Side-chain changes in a nanobody against a Paenibacillus acetyltransferase

Our target was an N-acetylglutamate synthase-like acetyltransferase of the GNAT family, from Paenibacillus. The site spanned a strand near its N-terminus and the neighboring helices.

The target's sequence was: MKDFQVELWLREARMEDSVLVTKLIRESFQAQAQQLGLTEAEYPHYVAFEREKDSRERIIDTTVVVLYHLSNVPIGTIGYYAEGNNGIIERLAILPAYRGRSYGKELLQSAENDLFAVHDCQTVSISIAACFEKLQRYYESMKYVAIEKKKYPSLPFEVLHMQKTLDSWRRFYE

The starting nanobody, our first baseline, was: QVQLVESGGGLVQPGRSLRLSCAASGYPLSLLSMAWYRQAPGKQRELVASILSSGSIYYADSVKGRFTISRDNGKNTVYLQMNSLKPEDTAVYYCNVNVGSYWGQGTQVTVSS

Predicted complex (target, then binder):
């Protein structure tokens, strides 16, 4: 399995993909919600509990991308948008069965391509639960740098904000 | 902003070949996942082929076996080799980052007797 050349492709989500996007996000963030001890009843706005309405709004207001595996099997999604010179990446999701194969990198690189090379962003930002040290190391391997930790009233955990610069992105392949 | 310029379109008879070029400037092509799209009159723009920065390649079923996407990082150019052209391939062809927010003028391909 690891040694196969796998056909992967990406496309922008459309409104008819809202149910699919919701499913990809809920399934992909299930383990994080469990580790944090969150229930939908207490924290309905946490990413793992995204509803179809929320996915529809993001597809309209931001860019949402779906990653497809061989024979058009959808396996992951990412969302992003630009705020001035800073890009925001959110909801990078890969179905559990497809993790550990660097497929999340394809989604992340697609968002970075658009934000840095097309939107002319100078920085790109992400945020994670600060207690997820493995996830922090993943983003550090992708040249993101921890900027700050913040506690928000709506969340029972600290959020780690991380950022990648245009210079770091360009240097990766120069 | 990356600058992308498509070229190589034209009028050809069915069964013939064309090679489209997409010259990139502003950023090394090796950083980018690139794609060719096409839009026929009255239809939605559709993905034809992509080459991800990892090297992964995809083709739409309608062109698989006839079209080949490639890149030359030294010339900072992506190509689409189109063989065995059919009238159904008639469209404006665009290159872009995969998935990108802005579109250039494209290059017209017309396949007709």
């Amino acid at each position: 399995m690891k040694d196969f050349q796998v056909e992967l492709w990406l496309r922008e989500a459309r409104m008819e993909d809202s149910v699919l996007v919701t499913k990809l996000i809920r399934e992909s963030f299930q383990a994080q919600a469990q580790q944090l001890g969150l229930t939908e009843a207490e924290y309905p706005h946490y990413v793992a509990f995204e509803r179809e309405k929320d996915s529809r709004e993001r597809i309209i207001d931001t860019t949402v991308v779906v990653l497809y595996h061989l024979s058009n099997v959808p396996i992951g999604t990412i969302g992003y948008y630009a705020e001035g010179n800073n890009g925001i990446i959110e909801r990078l999701a890969i179905l559990p069965a497809y993790r550990g194969r660097s497929y999340g990198k394809e989604l992340l690189q697609s968002a970075e391509n658009d934000l840095f090379a097309v939107h002319d962003c100078q920085t790109v930002s992400i945020s994670i639960a600060a207690c997820f040290e493995k996830l922090q190391r993943y983003y550090e391997s992708m040249k993101y740098v921890a900027i700050e930790k913040k506690k928000y009233p709506s969340l029972p955990f600290e959020v780690l904000h991380m950022q990648k610069t245009l210079d770091s992105w360009r240097r990766f392949y120069e | 902003q990356v600058q992308l310029v498509e070229s190589g379109g034209g009028l050809v008879q069915p069964g013939r070949s064309l090679r489209l070029s997409c010259a990139a400037s502003g950023y090394p092509l090796s950083l980018l996942s690139m794609a060719w799209y096409r839009q026929a009159p009255g239809k939605q723009r559709e993905l034809v082929a992509s080459i991800l920065s990892s090297g992964s390649i995809y083709y739409a079923d309608s062109v698989k076996g006839r079209f080949t996407i490639s890149r030359d990082n030294g010339k900072n150019t992506v190509y689409l080799q189109m063989n065995s052209l059919k009238p159904e391939d008639t469209a404006v062809y665009y290159c872009n980052v995969n998935v990108g927010s802005y579109w250039g003028q494209g290059t017209q391909v017309t396949v007709s007797s």

Residues are numbered sequentially along each chain, without an antibody scheme. Every structure and every verdict on binding here came from computation rather than experiment.

The prediction for the first round was that if p.Asn98Phe + p.Val99Ser were made, the nanobody would bind far worse. Both CDR3 positions lost their backbone hydrogen bonds to the target's Ser110. Phenylalanine reached the target's Leu10, but the small, polar serine gave up valine's packing against Leu10, Arg11, Glu12 and Val65.

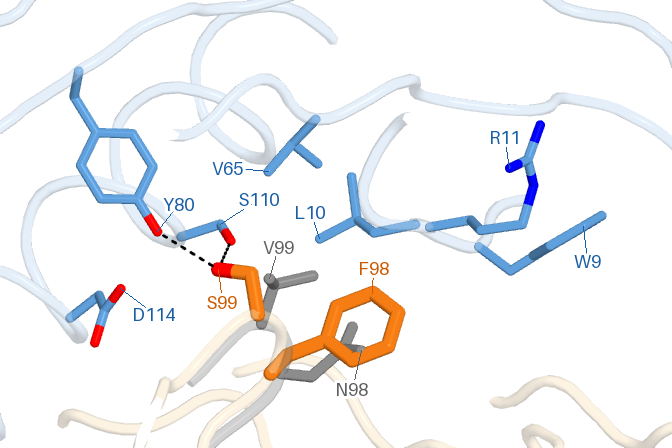
Here is p.Asn98Phe + p.Val99Ser, with old side chains gray, new ones orange, and target residues, including Leu10, Val65 and Ser110, blue. Only one of the repeated predictions is pictured each time, with dashes for its possible hydrogen bonds; the text follows the consensus of the predictions, so the two can differ.

Next, p.Asn98Phe + p.Gly100Arg seemed to leave predicted affinity far lower. Phenylalanine again traded the bond to the target's Ser110 for contact with Leu10, while arginine only grazed Asp114 and Val118.

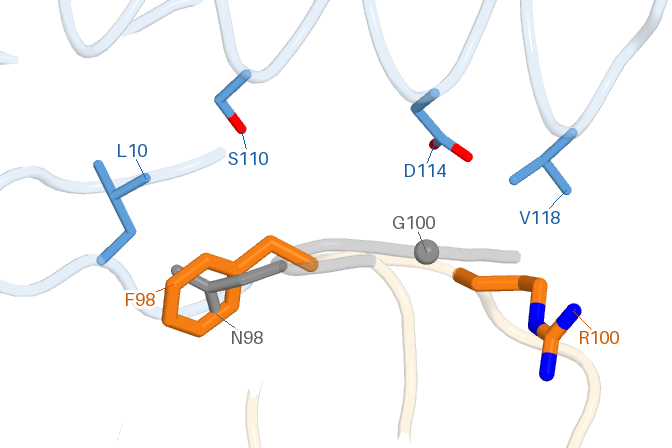
This is p.Asn98Phe + p.Gly100Arg beside the target's Leu10, Ser110, Asp114 and Val118.

The p.Ser30Phe + p.Asn98Phe variant's modelled binding fell far short of the baseline's. Position 30 lay against the target's Tyr173 with either side chain, and position 98 repeated its trade. The nanobody's Phe98 was thus the common suspect, though it was never tested alone.

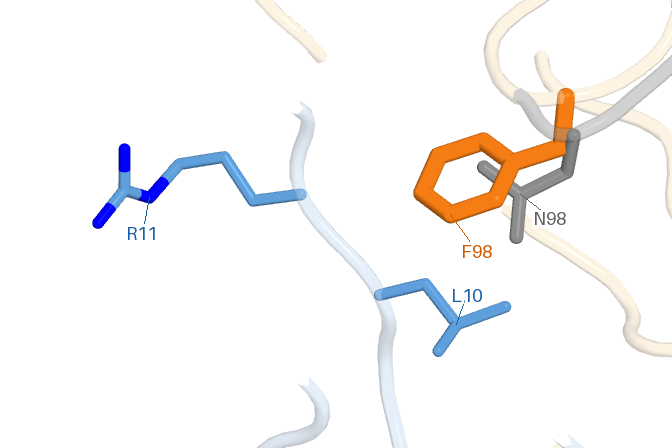
We see p.Asn98Phe with the target's Leu10 and Arg11.

Between the baseline and p.Tyr58Met + p.Tyr102Gln, neither was clearly the better predicted binder. Methionine stayed against the target's Trp9 while letting go of Glu7, and glutamine still rested on Val118. Apparently neither tyrosine ring was essential, but the baseline stayed unchanged.

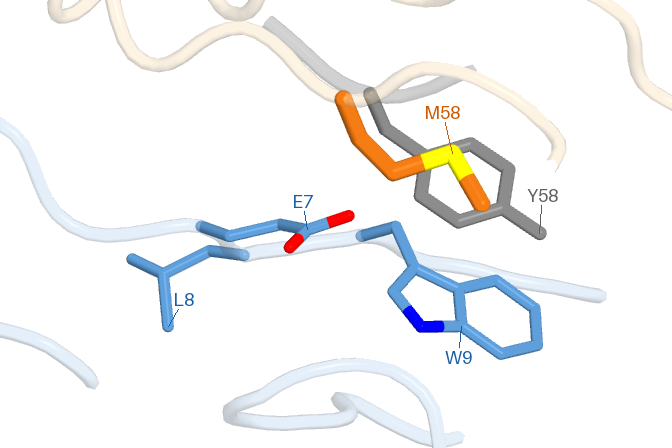
The target's Glu7, Leu8 and Trp9 appear with p.Tyr58Met.

If given p.Tyr27Trp + p.Ser101Ala, the nanobody was expected to bind far worse. In CDR1, tryptophan hydrogen-bonded to the backbone of the target's Ala117 instead of Phe116 and lost the packing against Arg170. In CDR3, alanine kept neither serine's bond to the target's His119 nor its backbone bond to Asp114. The nanobody's N-terminus also lost its backbone bonds to the target's Ala117 and Asp120.

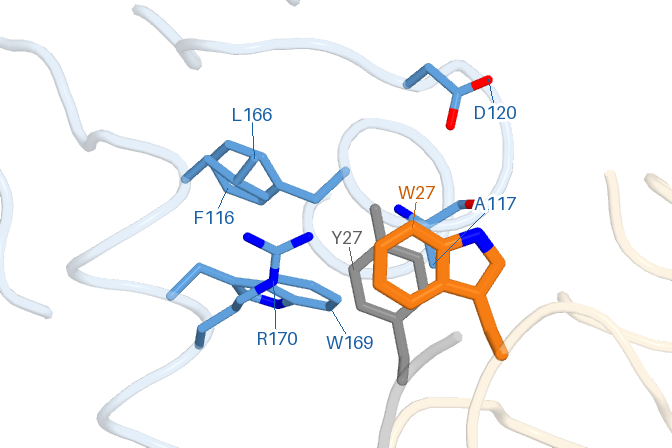
Here p.Tyr27Trp sits among the target's Phe116, Ala117, Trp169 and Arg170.

With p.Tyr27Asp + p.Tyr58Lys, computed affinity appeared far lower. No reliable pose emerged, so there were no new contacts to read. Charged side chains had replaced rings lying against the target's Trp169 and Trp9, respectively, and since position 58 had tolerated methionine, aspartate was perhaps the larger problem.

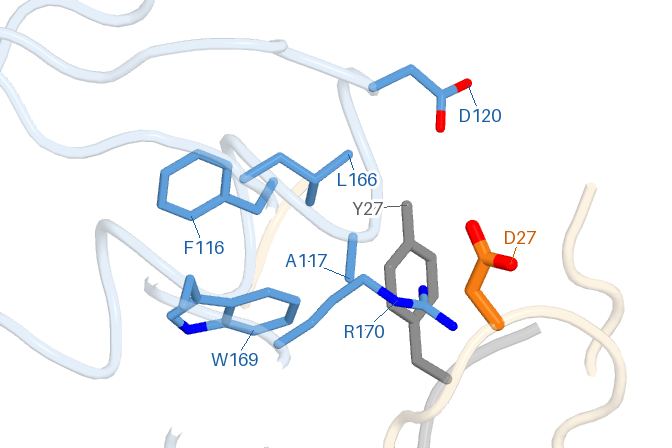
Laid onto the earlier pose, p.Tyr27Asp appears near the target's Phe116, Trp169 and Arg170.

The p.Leu31Ile + p.Ser53Tyr variant outperformed the baseline in predicted binding. In CDR2, serine's hydrogen bond to the target's Gln109 gave way to a ring lying across Lys105, Glu106 and Gln109, whose long side chains offer carbon surface despite their polar tips. Isoleucine in CDR1 kept its contacts with the target's Asn113 and Trp169, lost Tyr173, and added a backbone bond to Gln109. Either change may have helped, and both entered the baseline.

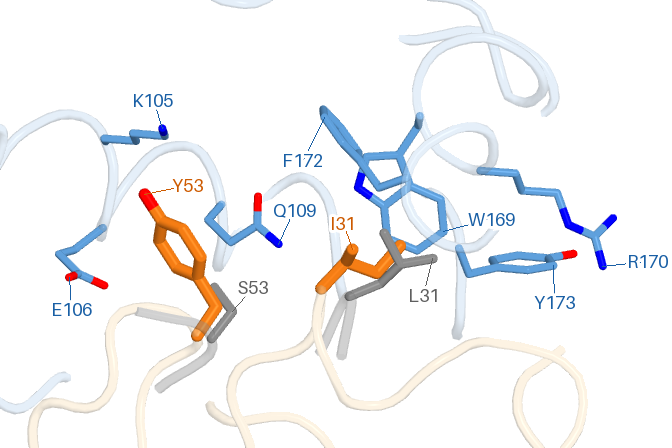
This is p.Leu31Ile + p.Ser53Tyr with the target's Lys105, Glu106, Gln109 and Trp169.

Of this new baseline and p.Ser33Thr + p.Gly100Arg, the better predicted binder was the baseline, by far. Arginine made a salt bridge to the target's Glu12 and a hydrogen bond to Thr63. However, threonine lost serine's backbone bond to the target's Asn113, and the nanobody's N-terminal bonds disappeared, losses that plausibly outweighed the gain.

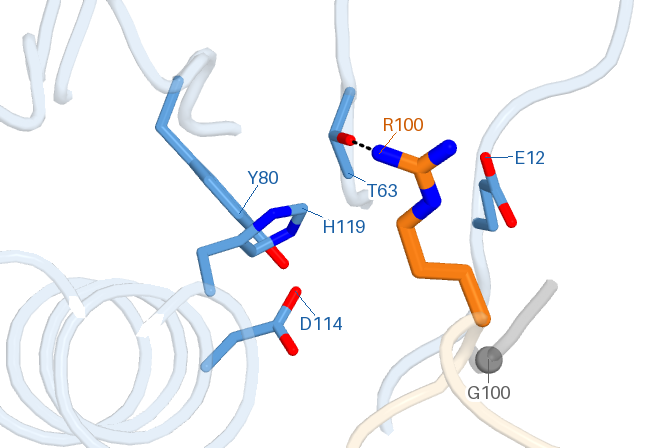
With the old binder laid onto the new pose, p.Gly100Arg appears by the target's Glu12 and Thr63.

If p.Tyr27Arg + p.Ile31Val were made, binding was predicted to be far worse. Valine still met the target's Trp169, although the backbone bond to Gln109 went. Arginine merely brushed the target's Ala117 and Asp120, replacing none of tyrosine's packing, and the pose shifted.

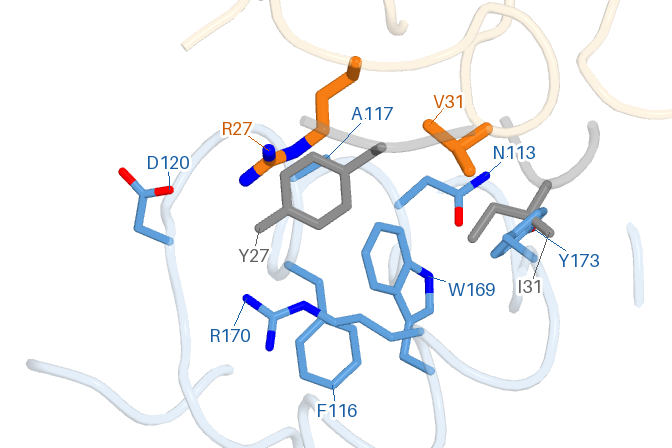
We see p.Tyr27Arg + p.Ile31Val near the target's Asn113, Ala117, Asp120 and Trp169.

Then p.Gly26Ser + p.Tyr53Val seemed to leave modelled affinity far lower. Glycine's backbone bond to the target's Arg170 vanished, and valine, perhaps too short, no longer covered Lys105, Glu106 and Gln109. The nanobody's N-terminal bonds were lost too.

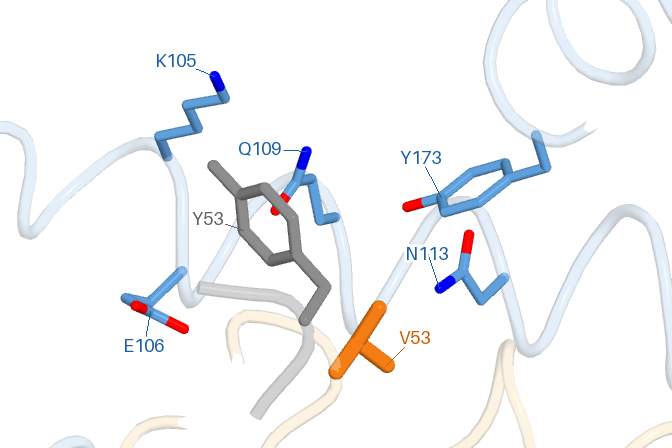
The target's Lys105, Glu106 and Gln109 appear with p.Tyr53Val.

The p.Tyr53Arg + p.Ser56Tyr variant's predicted binding roughly paralleled the baseline's. Arginine bonded to the target's Gln109 and met Tyr173, but sat near the like-charged Lys105. Tyrosine exchanged serine's bonds to the target's Val6 and Leu8 backbone for packing there and on Glu106, while CDR1 lost backbone bonds. Gains and losses may have cancelled, and neither change was kept.

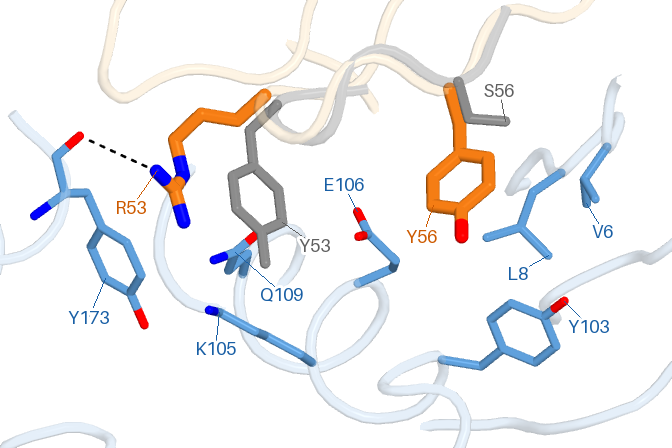
Here is p.Tyr53Arg + p.Ser56Tyr with the target's Val6, Leu8, Lys105 and Gln109.

Between the baseline and p.Pro28Glu + p.Ile57Tyr, the prediction strongly favored the baseline. Tyrosine gained contact with the target's Gln5 and a backbone bond to Leu8, while position 28 had no steady partner before or after. Removing proline may have loosened CDR1, which lost contacts with the target's Arg170, Gln109 and Asn113.

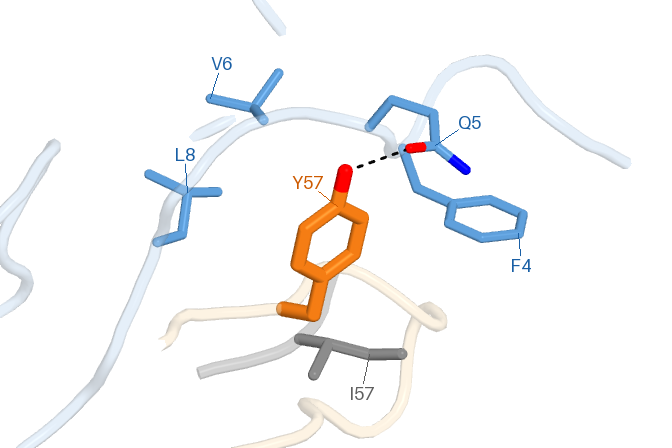
This is p.Ile57Tyr beside the target's Gln5, Val6 and Leu8.

If it carried p.Tyr27Val + p.Tyr58Asn, the nanobody was expected to bind far worse. It could not be placed with confidence, so new contacts offered no explanation. The shorter side chains probably could not replace the rings against the target's Trp169 and Trp9.

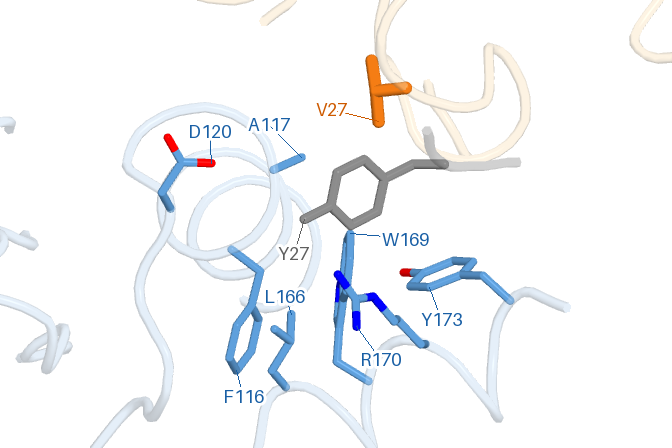
We see p.Tyr27Val with the target's Phe116, Ala117 and Trp169.

With p.Leu52Lys + p.Ser101Leu, predicted affinity looked far lower, again without a trustworthy pose. Judging from the old contacts, a charge had arrived where leucine met the target's Leu8, Leu10 and Glu106, and a hydrocarbon had replaced a hydroxyl bonded to Asp114 and His119. Either mismatch could have mattered.

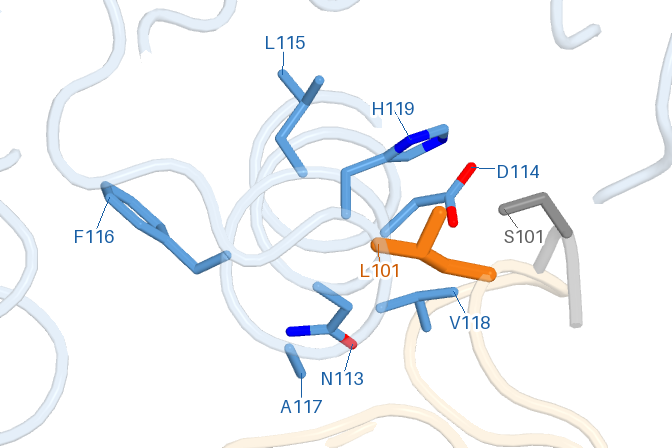
Laid onto the earlier pose, p.Ser101Leu appears by the target's Asp114, Val118 and His119.

The p.Leu32Tyr + p.Ser101Glu variant greatly underperformed the baseline in modelled binding. Position 32 left the target's Asn113 and Trp169 for Val118. Glutamate lost serine's hydrogen bonds and lay near the target's Glu12, where repulsion was likely.

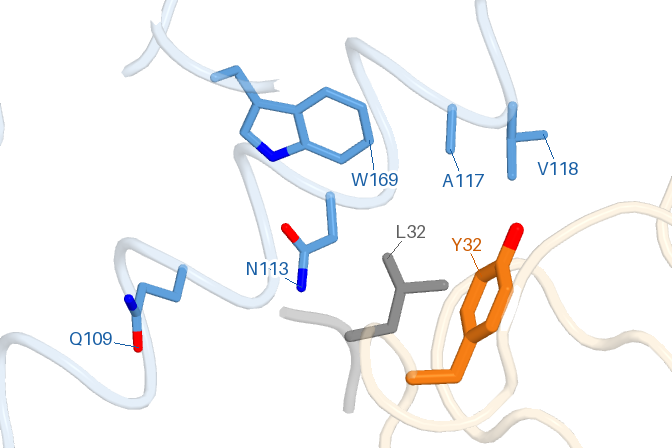
The target's Asn113, Val118 and Trp169 appear with p.Leu32Tyr.

Of the baseline and p.Tyr53His + p.Ser56Val, the baseline was much the better predicted binder. Histidine retained only the target's Gln109 among tyrosine's partners. Valine touched the target's Val6 and Leu8 but had no hydroxyl for their backbone, and the pose moved.

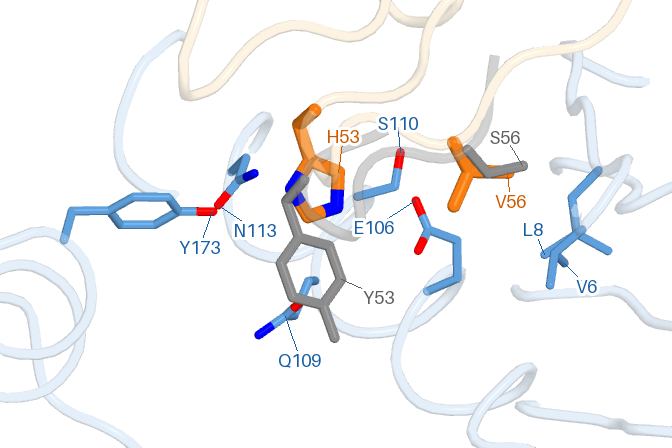
Here is p.Tyr53His + p.Ser56Val near the target's Val6, Leu8, Glu106 and Gln109.

If p.Ser33His + p.Asn98Gly were made, the nanobody was predicted to bind better. Histidine kept the backbone bond to the target's Asn113, nestled against Leu10, Glu106, Gln109 and Ser110, and bonded to the Glu106 backbone. Glycine gave up asparagine's bond to the target's Ser110 but may have made room for the ring. The changes were not tested separately, and both were kept.

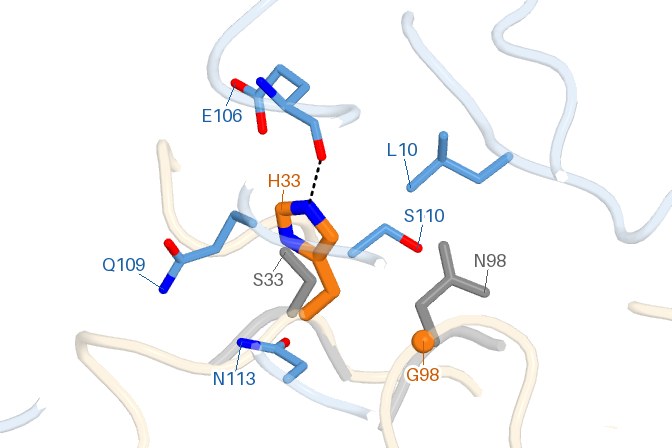
This is p.Ser33His + p.Asn98Gly with the target's Leu10, Glu106, Gln109, Ser110 and Asn113.

The best design therefore carried p.Leu31Ile + p.Ser33His + p.Ser53Tyr + p.Asn98Gly. Its interface was confidently modelled, and its predicted binding was far better than at the start.

Its sequence was: QVQLVESGGGLVQPGRSLRLSCAASGYPLSILHMAWYRQAPGKQRELVASILYSGSIYYADSVKGRFTISRDNGKNTVYLQMNSLKPEDTAVYYCNVGVGSYWGQGTQVTVSS

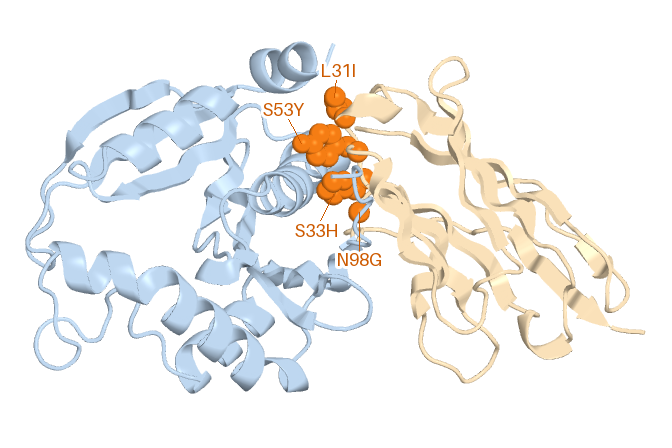
The final complex shows the target in pale blue and the nanobody in pale orange, with changed side chains as orange spheres.

So what did this target want? Along its helices, the predictions favored rings from the nanobody: Tyr27, packing against the target's Trp169 while bonding to the Phe116 backbone, and His33 and Tyr53 against the target's Glu106 and Gln109. These came with aliphatic residues at nanobody positions 31 and 32 and glycine at 98. Along the target's strand, the favored design kept its hydrophobic Leu52 and Val99. It also kept small hydrogen-bonding serines at 56 and 101, and its N-terminal backbone bonds, which many poorer variants lost. Its positions 58 and 102 tolerated methionine and glutamine.

Because changes came in pairs, blame remained an inference, but the predictions argued against replacing the nanobody's Tyr27 or Ser101, placing phenylalanine at 98 or arginine at 100, or shrinking Tyr53 to valine or histidine. They favored added packing that left CDR1 and the N-terminus hydrogen-bonded to the target.